The target is the RecQ mediated genome instability protein 1 N-terminal domain-containing protein from Albugo.

Target sequence: MSADTTAKVFLAQLSACVHLAGQTKLNGKSVSRFWIQGIVVWLTSDSEECVIDDGSGLILIDLRHFNRAKPSDYAYTITVGEYWMFIGPLRPHILTQMEQKDVMRIEHGLLAHQMINLNDIAQERETLWFLEVTEYWRNVL

Starting binder sequence: SKREIILDLVKIAIKILRHPRYKSAGMIFLGLAMIIVSYREGILTKEEYEEFYNEIMDIARSKGIDIEEVKRLLKEYEENQ

The two are predicted to dock like this:
Amino acid sequence: MSADTTAKVFLAQLSACVHLAGQTKLNGKSVSRFWIQGIVVWLTSDSEECVIDDGSGLILIDLRHFNRAKPSDYAYTITVGEYWMFIGPLRPHILTQMEQKDVMRIEHGLLAHQMINLNDIAQERETLWFLEVTEYWRNVL
Amino acid sequence: SKREIILDLVKIAIKILRHPRYKSAGMIFLGLAMIIVSYREGILTKEEYEEFYNEIMDIARSKGIDIEEVKRLLKEYEENQ
């Protein structure tokens, strides 16, 4: 593996991230990409952004990069209520449509590099995710 | 510090366990296992351990989670240590 680091996180942990000189650090570790999982609670009408809720917080997912980079024959659909995973870097995000709905305050954005629909095994993956995040940080510290 | 990070993770985990979406005995067990390990490693004080343990059990009871299944999972976990 290269020095490229992907960290498993609960969304509430993201408030502790520090951004310095083009690097993102969490808990003293440099992290290039974050692995998050949760329920889609909102999707824009153009399907270019969605919001994920993992029970600890919310994050805005920017799908534009993935949509441009995917093979032309790859098709997918994101539906509100589905359980998904996303991997990608944090990005400052301007809340365009979300600013008009005060009930959903989103502090963080993630640019999706990878994503997988986990909805057909959501119950098992939610339980495993709880373990995976806690073990990740226990082993890294 | 490692203690501060683990304490934050415990608090976040408990917040997730409170969320109405999560009603699994398996998740309750994993929350308990996390605080047990953290106590055995000396990261949590006895008082913190007892408070978190009771808080997680109160969540499980309030959600109608199968406490006997949680106890069975804990017993299996302890036997495999």

All structures and binding outcomes here come from a structure prediction model, and none has been measured in the lab.

## Mutant 1

K15F+M27R ranks far worse than the starting design, which remains the running best. In the binder's first helix, K15 hydrogen bonds to the backbone of target S56, whereas phenylalanine can only rest against it. In the second helix, R27 keeps methionine's contacts with target T127 and F130 and bonds to the backbone of E126, but it also puts a charge beside an aromatic ring. Either swap could be responsible.

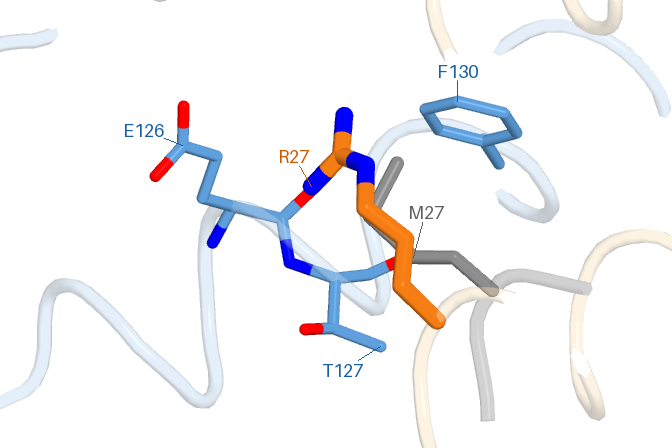
M27R beside target E126, T127 and F130, with the old side chain in gray, the new one in orange and target residues in blue. Only one of the repeated predictions is pictured each time, with dashes for its possible hydrogen bonds; some don't hold up in repeat predictions, and the text doesn't count them.

## Mutant 2

K2I+I16A+E41Y comes out far behind in the prediction. Binder I16 spans target F10, G55, S56 and F130, and the shorter alanine no longer reaches F10, which may leave a hydrophobic gap. Its neighbor K15 also loses touch with S56. Binder I2 still meets target L141, while Y41 trades a salt bridge with target R138 for simple packing.

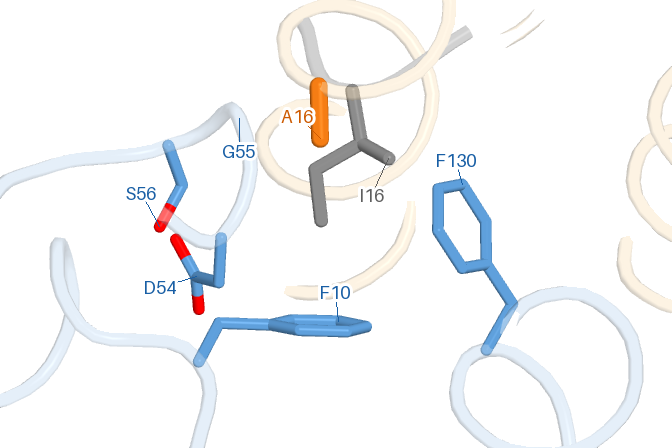
I16A with target F10, D54, G55, S56 and F130.

## Mutant 3

K15N+R21K+S38N ranks worse. The binder's shorter N15 has no lasting contact with target S56, and N38 preserves serine's hydrogen bond to target R138. In the loop between the binder's helices, K21 leaves target I39 for a salt bridge with E126, but that gain does not rescue the combination.

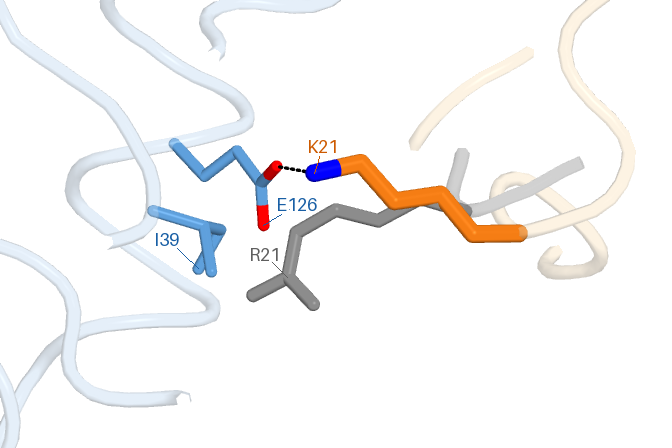
R21K with target I39 and E126.

## Mutant 4

Y22F+S38G comes out about level, so the running best stays. Without its hydroxyl, binder residue 22 cannot bond to the backbone of target D54, though the ring still lies against G55 and E126. Binder G38 gives up the bond to target R138. Both bonds appear dispensable, although a new one from binder R21 to the backbone of target D53 may compensate.

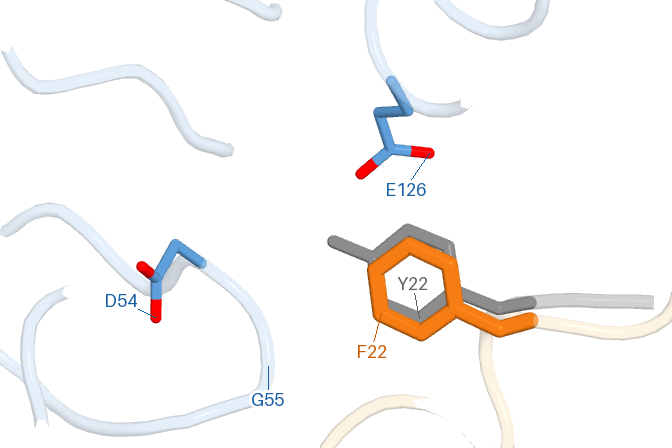
Y22F with target D54, G55 and E126.

## Mutant 5

I5H+L30Y leaves the ranking essentially unchanged and is not kept. Binder H5 retains isoleucine's contacts with target N27 and L141 and adds a hydrogen bond to N27. Binder Y30 covers target T127, F130 and L131, just as leucine does. The extra bond and larger ring together bring no predicted benefit.

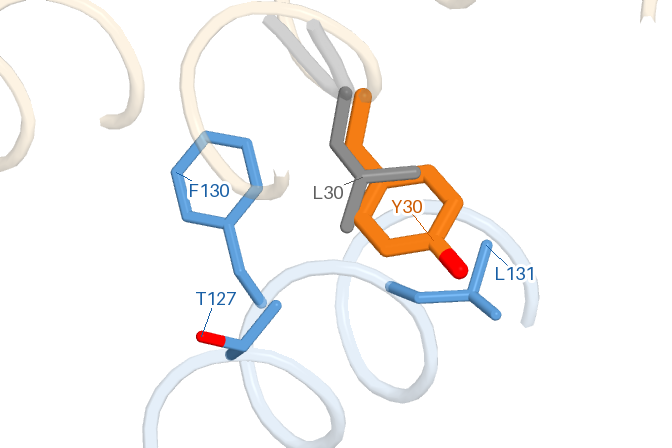
L30Y with target T127, F130 and L131.

## Mutant 6

L9I+I16F+Y22F falls far behind in the prediction. Binder L9 touches target F10, Q13 and W137, but I9 reaches only W137. Binder F16 stays with target F10 and F130 while losing G55 and S56, and F22 keeps only E126. With K15 also detached, the binder has largely let go of the target's D54–S56 loop, perhaps because a rigid ring fits poorly at position 16.

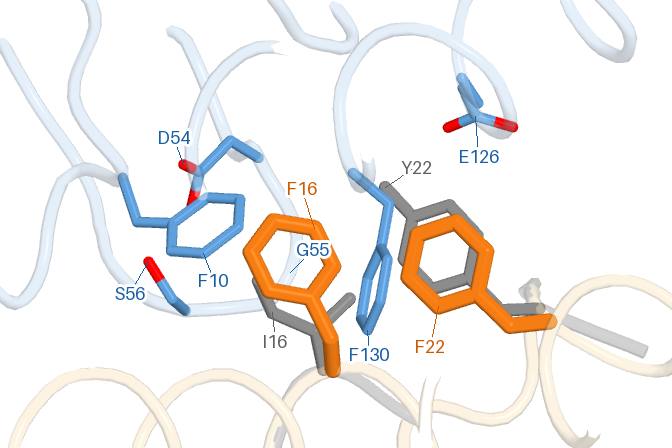
I16F and Y22F with target F10, D54, G55, S56, E126 and F130.

## Mutant 7

With I12L+S38N, the design ranks worse. Binder L12 keeps target F10 and A12 but shifts from Q13 to S56, and binder K15 loses its hold on S56. The differently branched leucine may be displacing the lysine. Binder N38 still bonds to target R138, yet it also appears in mutant 3, so it cannot be cleared.

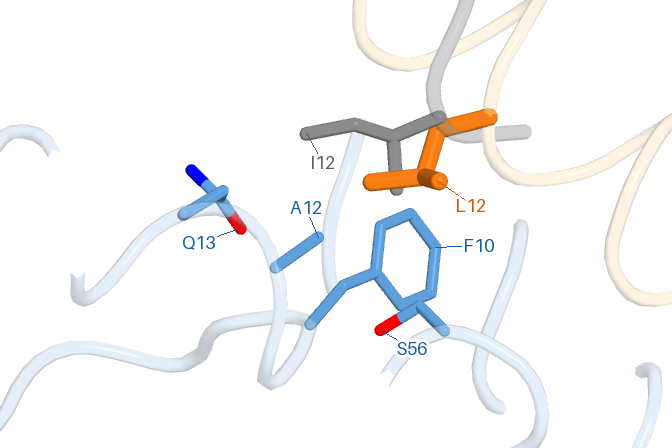
I12L with target F10, A12, Q13 and S56.

## Mutant 8

G26L+L30S comes out ahead in the prediction and becomes the running best. Both swaps sit in the binder's second helix. G26 only grazes target T127, whereas leucine supplies a side chain that packs against Q123. The smaller S30 keeps target T127 and F130 but releases L131. Elsewhere, binder K2 and I6 engage target R138, and Y22 loses its bond to D54. Moving bulk one helical turn along may seat the helix better, though neither swap is tested alone.

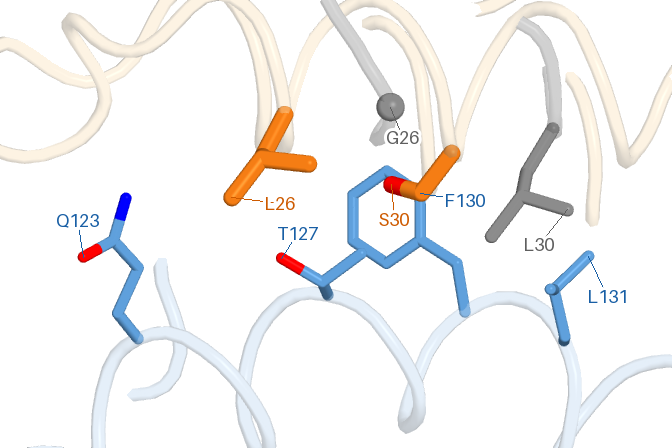
L30S and G26L with target Q123, T127, F130 and L131.

## Mutant 9

K2R+S30K ranks worse than the new running best. Binder R2 keeps lysine's bond to the backbone of target R138 and adds one to that of L141, but it stops packing against R138, as do binder E41 and I43. Binder K30 shifts from target F130 to L131 while keeping T127. A charge on this largely nonpolar patch may be costly, as may the looser packing around R138.

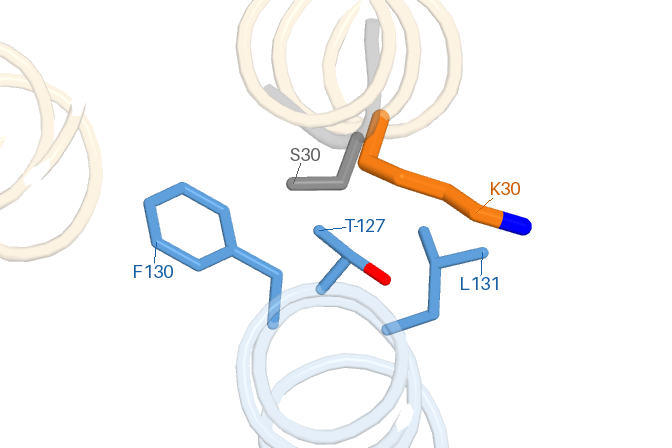
S30K with target T127, F130 and L131.

## Mutant 10

The prediction puts L9R+Y22V far behind. Binder R9 bonds to the backbone of target T134 and still touches W137, but it abandons leucine's contacts with F10 and Q13. A charged group probably suits this aromatic surface poorly. Binder V22 loses tyrosine's contact with target E126, and K2 and I6 slip off R138.

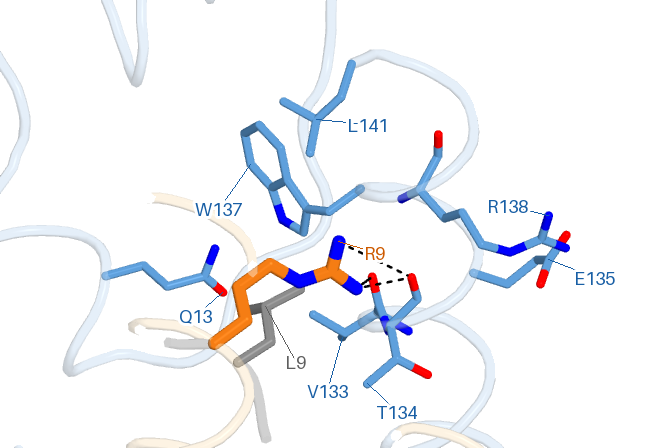
L9R with target Q13, V133, T134, E135, W137, R138 and L141.

## Mutant 11

I5V+S30G+V37I ranks better and takes over as the running best. Binder V5 keeps target N27 and L141 and, although smaller than isoleucine, adds W137. Binder G30 only brushes the surface that serine packs against, and I37, like valine, is barely in contact. Binder L9 now reaches target V133, L26 reaches T127 and R21 pairs with D53, while E41 loses its salt bridge to R138. Trimming positions 5 and 30 may let the helices settle closer, but no swap can be credited separately.

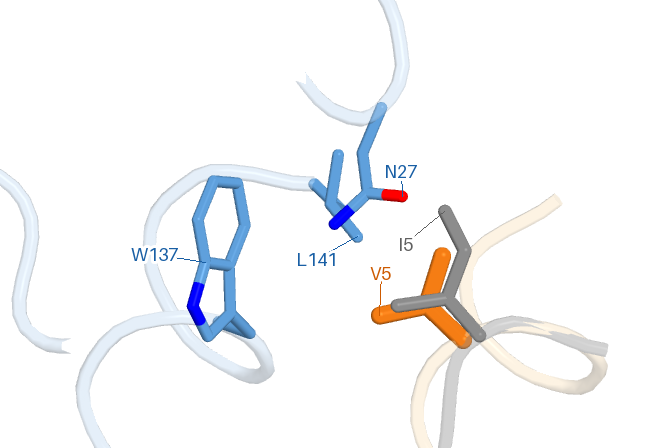
I5V with target N27, W137 and L141.

## Mutant 12

A13H+E41Y comes out behind in the prediction. Binder H13 touches target F130 as alanine does, and Y41 touches R138 as glutamate does. The losses lie along the binder's first helix, where V5 leaves target W137, L9 leaves V133 and K15 loses its bond to S56. The bulkier histidine may be propping that helix away.

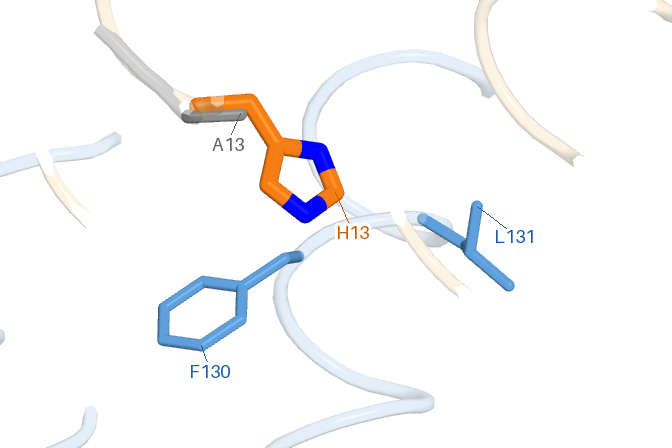
A13H with target F130 and L131.

## Mutant 13

I16L+E41G ranks worse. Binder L16 holds target F10, G55 and F130 but not S56, and K15 again loses its bond there. Binder G41 all but gives up glutamate's contact with target R138. Even an isomer of isoleucine seems to fit position 16 less well, although the helix-weakening glycine could share the blame.

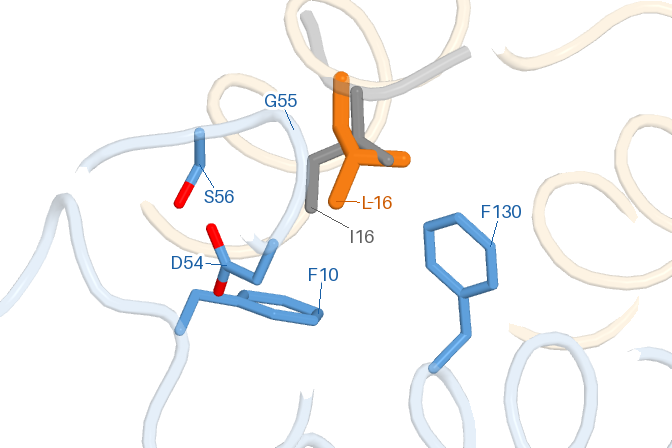
I16L with target F10, D54, G55, S56 and F130.

## Mutant 14

V5N+L9M+Y22W lands behind in the prediction. Binder N5 gains a hydrogen bond to target N27 but loses W137, and M9 loses V133. Binder W22 packs against target D54, G55 and E126 and bonds to E126, where tyrosine now makes only glancing contact. Binder R21 switches from target D53 to E126. The new polar contacts apparently fail to repay the poorer hydrophobic packing and the looser hold of binder K2 and I6 on target R138.

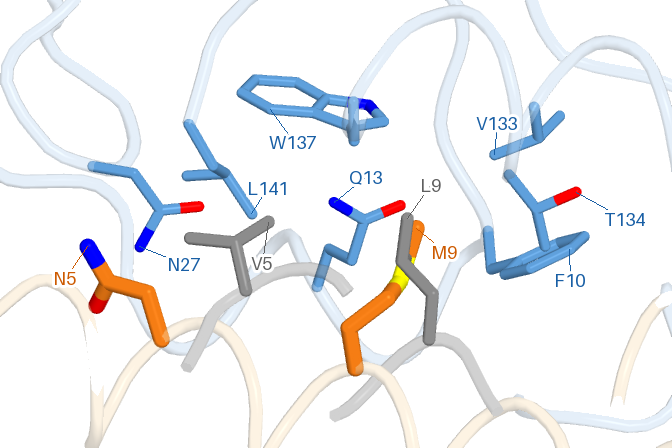
L9M and V5N with target F10, Q13, N27, V133, T134, W137 and L141.

## Mutant 15

L9I+Y22E ranks about the same, and the running best is unchanged. This time binder I9 retains leucine's contacts with target F10, Q13, V133 and W137, suggesting that it is not the main problem in mutant 6. Binder E22 replaces a loosely placed tyrosine and brings a like charge near target E126, with no evident net penalty.

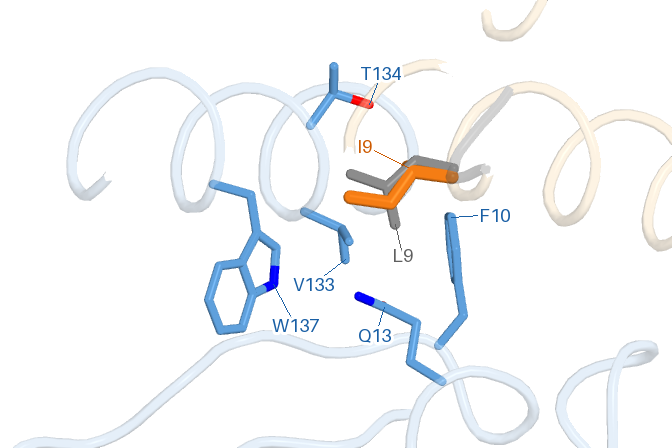
L9I with target F10, Q13, V133, T134 and W137.

## Mutant 16

I16V+L17S+M34E ranks far worse. Binder V16 keeps target G55 and S56 but loses F10 and F130, and both S17 and M27 come away from F130. Binder E34 keeps methionine's contact with target T134, adding a hydrogen bond to it and a salt bridge with R138. Uncovering the target's phenylalanines probably costs more than these bonds return.

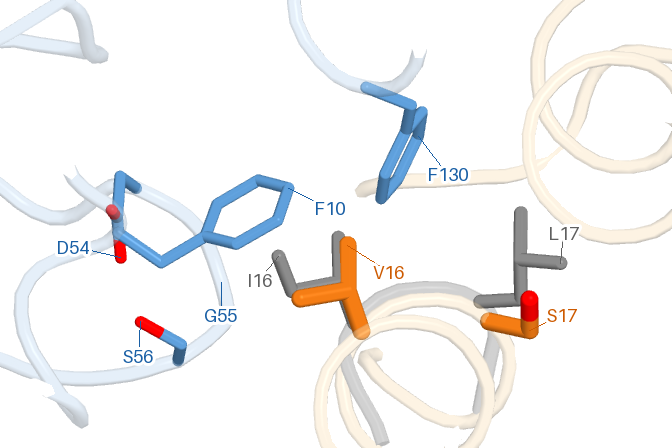
I16V and L17S with target F10, D54, G55, S56 and F130.

## What the target wants

The overall best is mutant 11, which carries I5V+G26L+L30G+V37I relative to the start. It ranks far better than the starting design, and its interface is predicted with confidence.

Final binder sequence: SKREVILDLVKIAIKILRHPRYKSALMIFGGLAMIIISYREGILTKEEYEEFYNEIMDIARSKGIDIEEVKRLLKEYEENQ

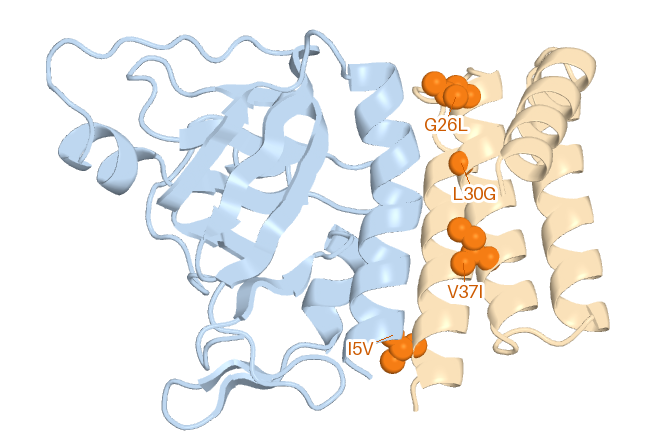
The whole final complex, with the target in pale blue, the binder in pale orange and side chains that differ from the start as orange spheres.

Every mutant combines swaps, so preferences at single positions are inferences. The predictions favor close hydrophobic packing over target F10, F130, V133 and W137. On the binder's first helix, that means valine at 5, leucine or isoleucine at 9, isoleucine at 12, a small residue at 13 and leucine at 17. Isoleucine at 16 looks especially important, since every mutant replacing it ranks worse, whether the substitute is smaller, larger or the same size.

On the binder's second helix, the predictions favor leucine at 26, against target Q123 and T127, together with a very small residue at 30. Methionines at 27 and 34 cover target F130 and T134. Around this core, the favored design has binder K15 bonded to the backbone of target S56, R21 paired with D53, and K2, I6, E41 and I43 against R138. Binder positions 22 and 38 appear more forgiving.

The predictions argue against charges at binder positions 9, 27, 30 and 34, bulk at 13, and giving up hydrophobic packing to gain a hydrogen bond or salt bridge.